The target is the antagonist of anti-sigma factor from Leptospira.

Target sequence: MSFSLYTDFQESEVPVLKVKIEDELTIYEASQFKEKIDLILQNSATVLEIDIFKIQKIDTSCLQILLSFKKVALTKYEQVRFVNFSNNVLSLIDLYNLSDFFRDSIRPSKEEVPEKEVKY

Starting nanobody, numbered sequentially along its chain: QLQLQESGPGLVKPSETLSLTCTVSGGSILTGGQVRSWIRQPPGKGLEWIGHIDSKEITHYNPSLENRVTISVDTSKNQFSLKLSSVTAADTAVYYCARIDLGESPDENRTYRGQGTLVTVSS

Predicted complex (target, then binder):
């Protein structure tokens, strides 16, 4: 399974659709990944949060799918955030110089130890 | 400074449509990163979210109310409105309009609401 999607209807002033994407997203998964992620463009929430902490492997084809998806999602959602970047995903963002594209969505995972960033 | 002013009838008969307007001063109602919201508080109960209209004029409604709710915008008057159809005594509440500024997480959202207006549903 290349990713999972669920709707989280918590009582709040601003409904959030939370999505977790896990495991491997390579050219092998790309067709199914695109099909499944595009379904969340048909939604009833205001904010889209995509948790990518558990992505173990992602290649340029699936990264392009995510980038294209974010652009479309911003026409549907008031806010789109990619959250919980693992060290692996952060390395890919840095490698491809995509920090600016994800700037408002890059946050350290709460599950990771912050000692790697102990100096300023 | 931003002000939000609710207006509309304080008494509505059962089965009729509750209609309220929020007049916004001090800012535009279609600003990105903000939503315009209606919230209510029935007597002795907590706040209940009714629905929003976002900066793209897309609406989102509380599922428990969604078949009875319409939220709309009039940008020429800088107003947004609530219509709640087929009301019953359970719809008696203080109704608030609000602006919600979206933060980087739900705890960082900021809500600015009006004074509130009591609407009573009674014969």
């Amino acid at each position: 399974m290349s990713f999972s999607l669920y709707t989280d209807f918590q009582e709040s002033e601003v409904p959030v659709l939370k999505v977790k994407i896990e495991d491997e997203l390579t050219i092998y998964e790309a067709s199914q990944f695109k099909e499944k992620i595009d379904l969340i463009l048909q939604n009833s929430a205001t904010v889209l949060e995509i948790d990518i902490f558990k992505i173990q492997k992602i290649d340029t084809s699936c990264l392009q799918i995510l980038l294209s998806f974010k652009k479309v999602a911003l026409t549907k959602y008031e806010q789109v955030r990619f959250v919980n970047f693992s060290n692996n995903v952060l390395s890919l963002i840095d490698l491809y110089n995509l920090s600016d594209f994800f700037r408002d969505s890059i946050r350290p995972s709460k599950e990771e130890v912050p000692e790697k960033e102990v100096k300023y | 400074q931003l002000q939000l002013q609710e207006s509309g009838p304080g008494l509505v008969k059962p089965s009729e449509t509750l209609s309220l307007t929020c007049t916004v001063s001090g800012g535009s109602i279609l600003t990105g990163g903000q939503v315009r919201s209606w919230i209510r508080q029935p007597p002795g109960k907590g706040l209940e979210w009714i629905g929003h209209i976002d900066s793209k004029e897309i609406t989102h409604y509380n599922p428990s109310l969604e078949n009875r709710v319409t939220i709309s915008v009039d940008t020429s008057k800088n107003q947004f409105s609530l219509k709640l159809s087929s009301v019953t005594a359970a719809d008696t509440a203080v109704y608030y309009c609000a602006r919600i500024d979206l933060g980087e997480s739900p705890d960082e959202n900021r809500t600015y609401r009006g004074q509130g207006t009591l609407v009573t549903v009674s014969s």

All structures and outcomes here are computed, so each verdict rests on a prediction rather than a measurement.

## Round 1: Positions 35, 52 and 104

Problem: In the binder, Val35 (CDR1) grazes target Thr46 and Glu78. His52 (CDR2) hydrogen-bonds to the target's Glu13 backbone and rests against its Pro15, while the backbone of Glu104 (CDR3) bonds to target Arg81. What happens with p.Val35Tyr, p.His52Asn and p.Glu104Asp together?

Solution: They are predicted to weaken binding greatly, so the starting design remains the reference. No reliable complex emerges, and the loss cannot be assigned to any one substitution.

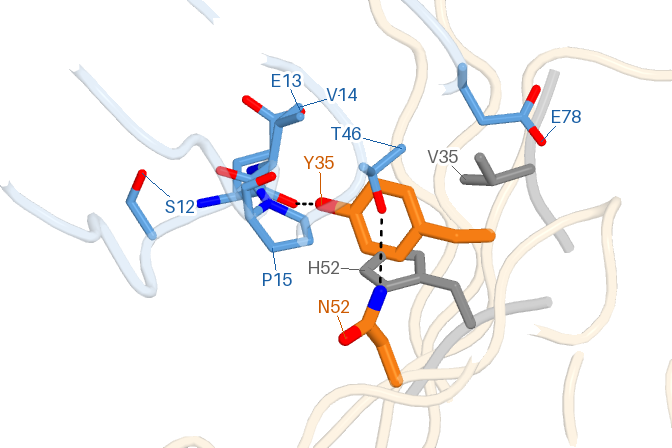
Binder substitutions p.Val35Tyr and p.His52Asn with target Glu13, Pro15, Thr46 and Glu78, showing old side chains in gray, new ones in orange and target residues in blue. Here and below, any dashes link polar atoms that lie close in one sampled model; the text goes by what most predictions agree on, which may be fewer bonds.

## Round 2: Position 33

Problem: The binder's Gly33, in CDR1, hydrogen-bonds through its backbone to target Glu78. How does p.Gly33Leu fare?

Solution: By the model, this variant is far less likely to bind, and it is dropped. Its placement on the target is uncertain. Glycine may allow a backbone shape or a close approach that leucine makes difficult.

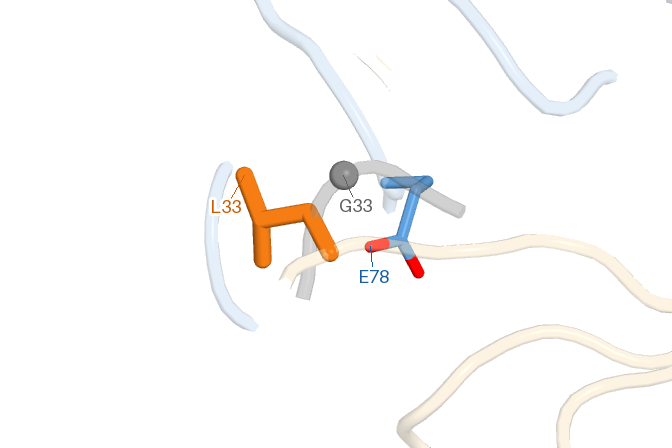
Binder substitution p.Gly33Leu with target Glu78.

## Round 3: Position 52

Problem: The binder's His52 meets the target at the Glu13 backbone and Pro15. What does p.His52Ala do on its own?

Solution: It is expected to hurt badly, and histidine stays. The model cannot place the variant with confidence. Alanine has neither a ring to lay against proline nor a side-chain hydrogen-bonding group, which plausibly explains the loss.

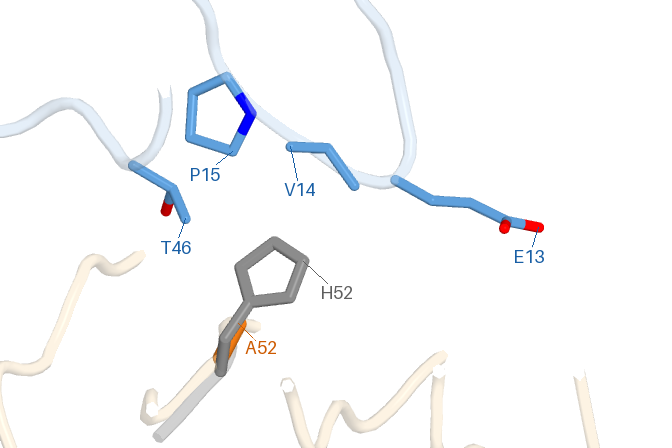
Binder substitution p.His52Ala with target Glu13, Val14, Pro15 and Thr46.

## Round 4: Position 104

Problem: Glu104, in the binder's CDR3, makes a backbone hydrogen bond to target Arg81. What follows from p.Glu104Pro?

Solution: Binding is predicted to strengthen, and this variant becomes the reference. Proline keeps the bond to Arg81. The binder shifts, with its framework Trp49 leaving target Pro15 and meeting Glu11. Proline may steady the loop, and removing a negative charge may also suit a site rich in glutamates.

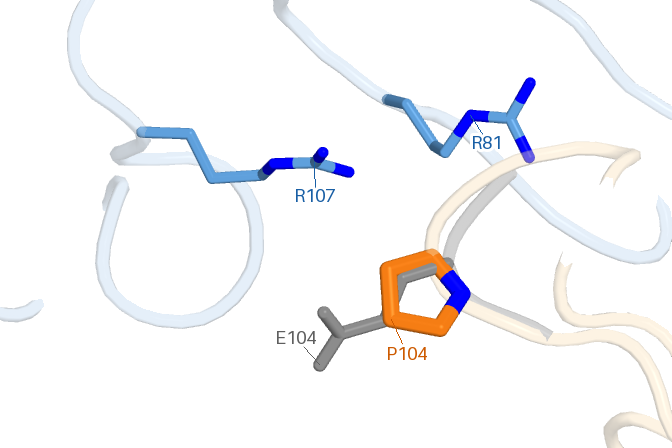
Binder substitution p.Glu104Pro with target Arg81 and Arg107.

## Round 5: Position 35

Problem: The binder's Val35 only just reaches target Thr46 and Glu78. What is the effect of p.Val35Leu?

Solution: The substitution is expected to help, and it joins Pro104 in the reference. Leucine settles against target Val14, Thr46 and Glu78, while binder Leu102 gains contact with target Val47. The longer nonpolar side chain probably fills space that valine leaves open.

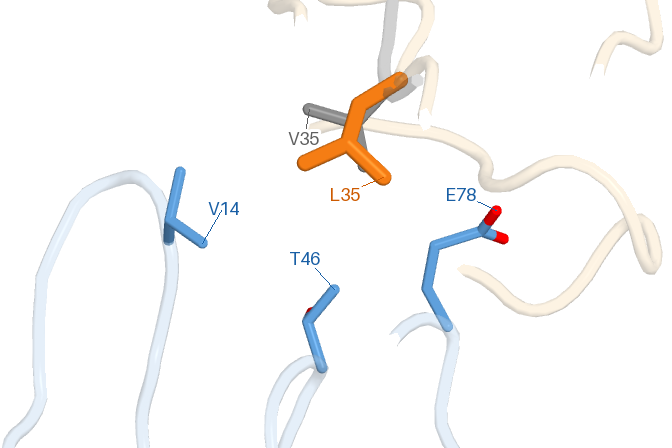
Binder substitution p.Val35Leu with target Val14, Thr46 and Glu78.

## Round 6: Position 33 in a new setting

Problem: With Leu35 and Pro104 in place, the binder's Gly33 still bonds through its backbone to target Glu78. What does p.Gly33Leu do now?

Solution: Again it is predicted to weaken binding greatly, and glycine stays. Leucine keeps the backbone bond and lies against target Glu78 and Gln79. However, binder His60 trades target Glu11 and Pro15 for Ala45, and binder Leu102 loses target Val47. Making room for a side chain here seems to disturb the wider interface, so a local gain in contact can mislead.

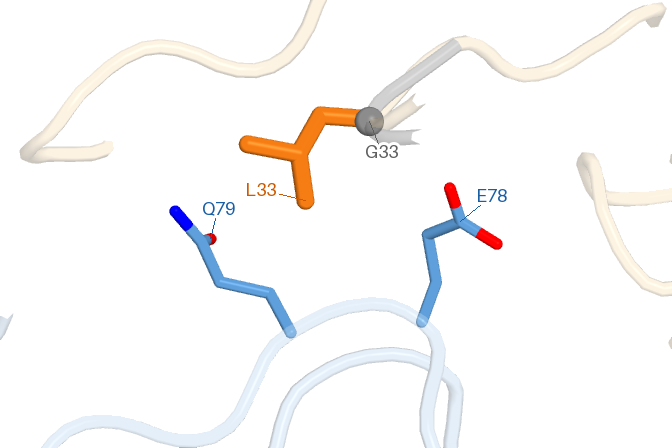
Binder substitution p.Gly33Leu with target Glu78 and Gln79.

## Round 7: Position 60

Problem: His60, in the binder's CDR2, hydrogen-bonds to target Glu11 and leans on Pro15. How does p.His60Asn compare?

Solution: The model makes it less likely to bind, so the reference stands. Asparagine instead bonds to target Ser44 and Thr46 and touches Ala45, while binder Thr111 gains a hydrogen bond to target Glu13. These contacts apparently fail to replace what histidine's ring and longer reach provide.

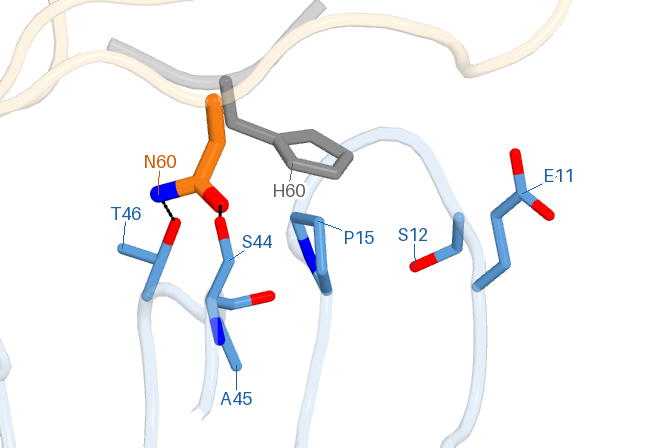
Binder substitution p.His60Asn with target Glu11, Pro15, Ser44, Ala45 and Thr46.

## Round 8: Position 31

Problem: Thr31, in the binder's CDR1, brushes target Glu78. What comes of making it nonpolar with p.Thr31Ile?

Solution: Predicted binding is about the same, and threonine is retained. Isoleucine makes equally faint contact with Glu78, suggesting that neither side chain contributes much.

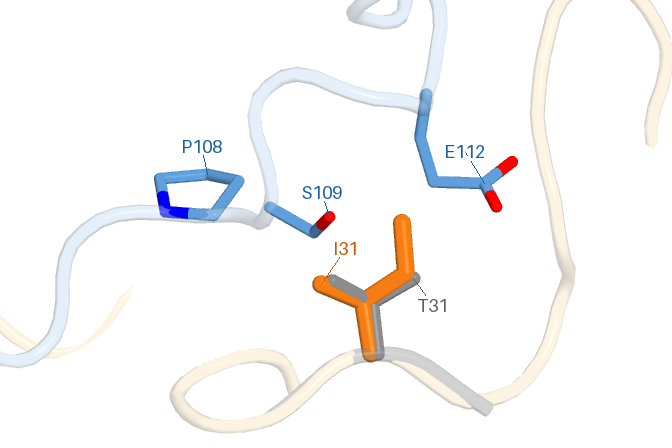
Binder substitution p.Thr31Ile with target Pro108, Ser109 and Glu112.

## Round 9: Positions 32, 58 and 106

Problem: In the binder, Gly32 (CDR1) grazes target Glu78, Ile58 (CDR2) grazes target Lys76, and Pro106 (CDR3) rests on target Arg81. What do p.Gly32Pro, p.Ile58Arg and p.Pro106Glu do together?

Solution: They are predicted to strengthen binding, and all three enter the reference. Pro32 still only skims Glu78, but Arg58 hydrogen-bonds to the target's Thr75 backbone. Glu106 lies against target Val16 and forms a salt bridge with Lys18. Binder His60 adds a bond to the target's Ser12 backbone, while binder Lys56 lets go of target Leu74 and Thr75. The new charge pair is a plausible contributor, although no substitution is tested alone.

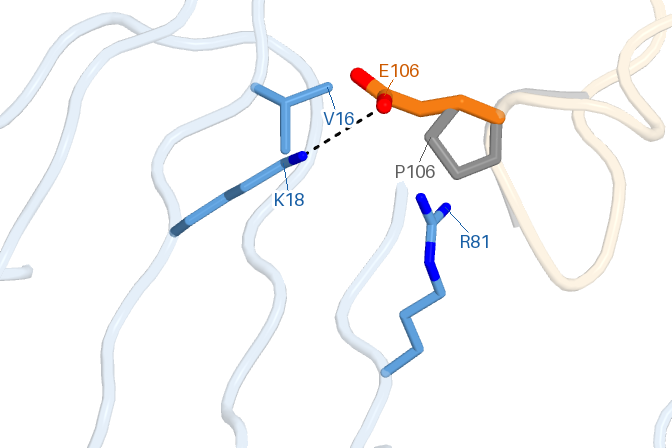
Binder substitution p.Pro106Glu with target Val16, Lys18 and Arg81.

## Round 10: Position 58

Problem: The binder's Arg58 bonds to the backbone of Thr75, in a target helix. What does p.Arg58Lys change?

Solution: It is expected neither to help nor to hurt, so arginine stays. The binder repositions, and lysine bonds to the target backbone at Ala45 and Lys76. Binder Lys56 regains target Leu74 and Thr75. One set of contacts appears to compensate for the other.

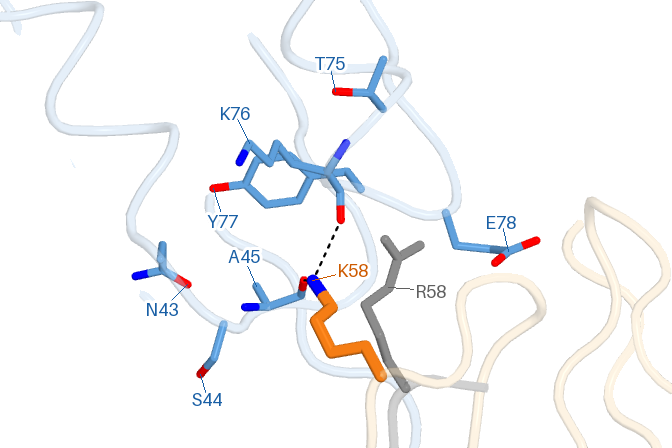
Binder substitution p.Arg58Lys with target Ala45, Thr75 and Lys76.

## Round 11: Position 108

Problem: Glu108, in the binder's CDR3, has no consistent partner on the target. What happens when p.Glu108Asn removes its charge?

Solution: By the model, the variant is about as likely to bind, and the reference is unchanged. Asparagine finds no steady partner either, which probably explains the indifference.

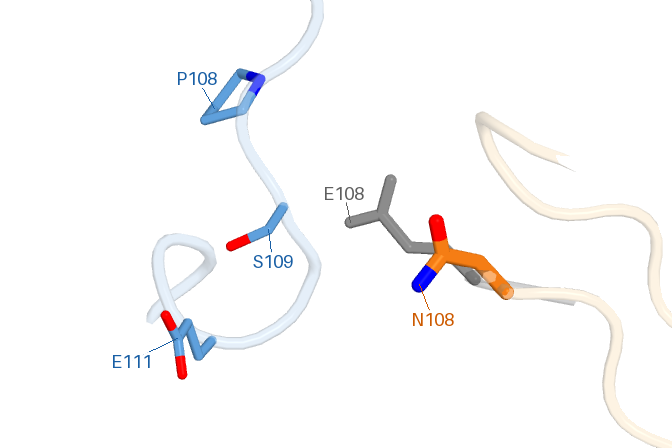
Binder substitution p.Glu108Asn with the target's Pro108, Ser109 and Glu111.

## Round 12: Positions 35, 100 and 110

Problem: The binder's Leu35 sits against target Val14, Thr46 and Glu78. In CDR3, Ile100 touches target Glu13 and Val14, while Arg110 makes no lasting contact. How do p.Leu35His, p.Ile100Asn and p.Arg110Gly fare together?

Solution: The combination is expected to hurt severely and is discarded. There is no dependable complex to inspect. Two nonpolar neighbors of target Val14 become polar, which may spoil the packing there, and glycine may loosen CDR3. These effects cannot be separated.

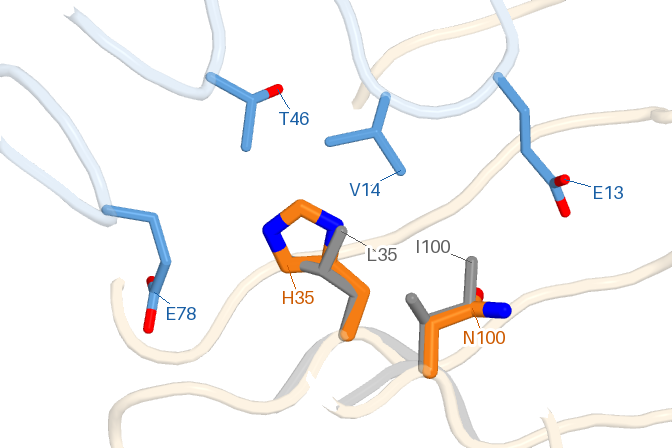
Binder substitutions p.Leu35His and p.Ile100Asn with target Glu13, Val14, Thr46 and Glu78.

## Round 13: Position 99

Problem: Arg99, in the binder's CDR3, makes no stable contact with the target. What is the result of p.Arg99Met?

Solution: Predicted binding hardly moves, and the reference keeps arginine. Methionine does not engage the target either. Binder Ser37 gains a hydrogen bond to target Glu13, and binder Trp49 meets target Glu11, but these additions bring no evident benefit.

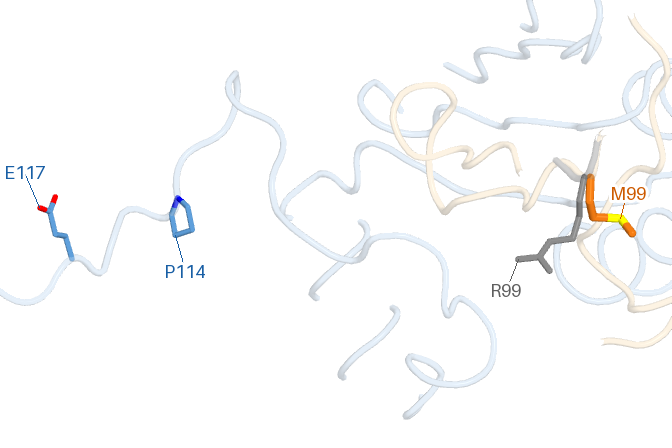
Binder substitution p.Arg99Met with target Pro114 and Glu117.

## Round 14: Position 99 again

Problem: With p.Arg99Leu, the same partnerless binder arginine gives way to a branched nonpolar side chain. What should we expect?

Solution: Modelled binding stays roughly level, and the substitution is not kept. Leucine also lacks a steady contact. The binder shifts, its Ser37 and Trp49 make the same gains as with methionine, and its Leu35 loses target Glu78. Position 99 seems to influence the fit only indirectly.

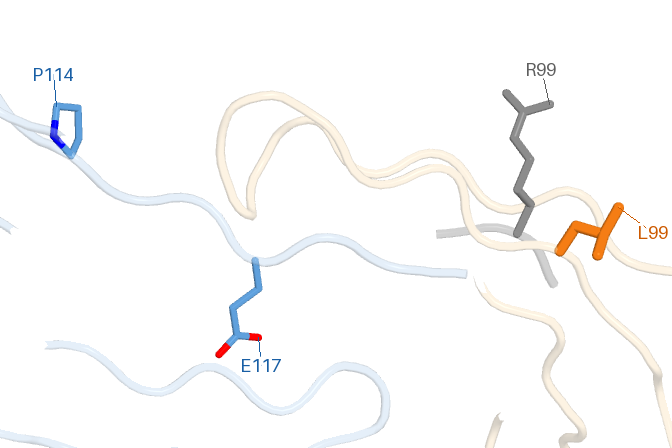
Binder substitution p.Arg99Leu with target Pro114 and Glu117.

## Round 15: Positions 58, 60 and 106

Problem: Binder Arg58 bonds to the target's Thr75 backbone. Binder His60 bonds to target Glu11 and the Ser12 backbone and touches Pro15, while binder Glu106 meets target Val16 and Lys18. What follows from p.Arg58Ile, p.His60Phe and p.Glu106Pro?

Solution: This variant is far less likely to bind, by the model, and the reference holds. In a shifted complex, Ile58 rests on target Lys76, Phe60 lies against target Ser44, Ala45 and Thr46, and Pro106 scarcely reaches target Arg81. Binder His52, Lys56 and Leu102 gain some packing, which apparently cannot offset the lost hydrogen bonds and salt bridge. Since Ile58 and Pro106 occur in earlier references, Phe60 is a natural suspect, but its effect is not isolated.

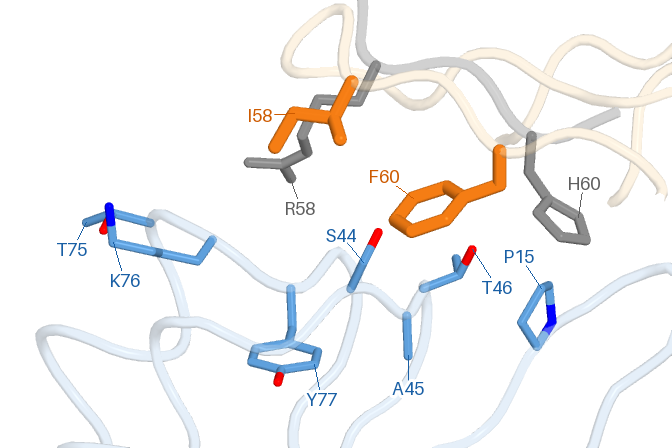
Binder substitutions p.His60Phe and p.Arg58Ile with target Pro15, Ser44, Ala45, Thr46, Thr75 and Lys76.

## Round 16: Position 58 again

Problem: Binder Arg58 offers a hydrogen bond to the target's Thr75 backbone. What happens when p.Arg58Phe puts an aromatic ring there?

Solution: Little change in binding is predicted, and arginine remains. The binder resettles with phenylalanine against target Lys76. Binder Lys56 recovers target Leu74 and Thr75, and binder Ser37 bonds to target Glu13. Arginine's charge and hydrogen bond therefore look replaceable.

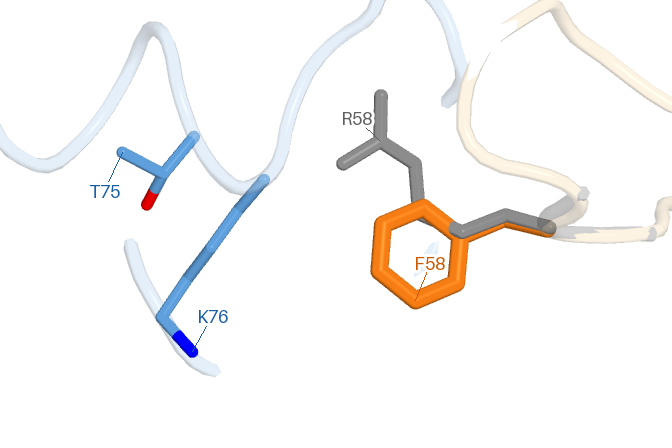
Binder substitution p.Arg58Phe with target Thr75 and Lys76.

## Round 17: Position 108 again

Problem: The binder's Glu108 still has no regular target contact. What does reversing its charge with p.Glu108Arg do?

Solution: It is expected to make no real difference and is not carried forward. Although the binder moves, arginine finds no lasting partner. Negative, neutral and positive side chains fare alike here, probably because the position lies outside the interface.

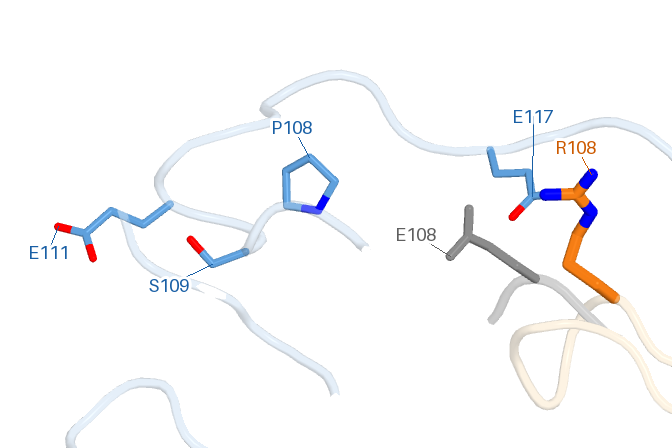
Binder substitution p.Glu108Arg with the target's Pro108, Ser109, Glu111 and Glu117.

## What the predictions favor

The best design is the reference from round 9, carrying p.Gly32Pro, p.Val35Leu, p.Ile58Arg, p.Glu104Pro and p.Pro106Glu. By the model, it is far more likely to bind than the starting nanobody, and its interface is predicted with confidence.

Final sequence: QLQLQESGPGLVKPSETLSLTCTVSGGSILTPGQLRSWIRQPPGKGLEWIGHIDSKERTHYNPSLENRVTISVDTSKNQFSLKLSSVTAADTAVYYCARIDLGPSEDENRTYRGQGTLVTVSS

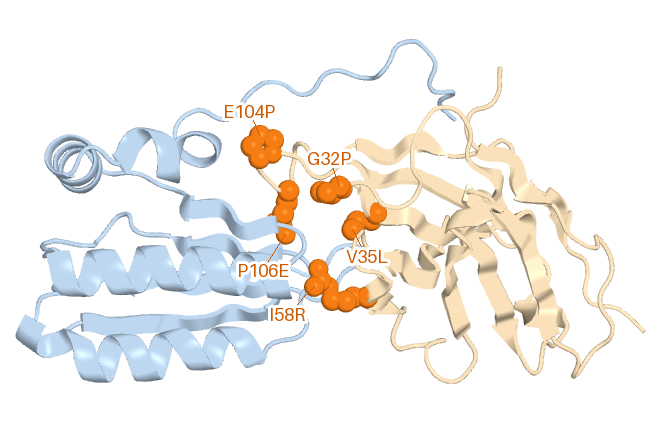
The whole final complex, with the target in pale blue, the binder in pale orange and side chains that differ from the start as orange spheres.

Around target Val14, Thr46 and Val47, the predictions favor aliphatic side chains on the binder. Leucine does better than valine at position 35, and Ile100 and Leu102 continue the packing, though neither is tested alone. Along the target loop from Glu11 to Pro15, they favor histidines at binder positions 52 and 60, whose rings can both pack and hydrogen-bond. Beside target Glu78, they favor glycine at binder position 33.

In CDR3, the backbone at positions 103 and 104 bonds to target Gln79 and Arg81, with proline preferred to glutamate at 104. A glutamate at binder position 106 complements target Lys18, although its benefit is seen only in combination. Binder position 58 accepts arginine, lysine or phenylalanine, and positions 31, 99 and 108 are indifferent to the substitutions tried.

The predictions argue against adding bulk at binder position 33, stripping His52 down to alanine or giving up the histidine at 60. Less certainly, they also argue against polar side chains at binder positions 35 and 100, next to the target's Val14.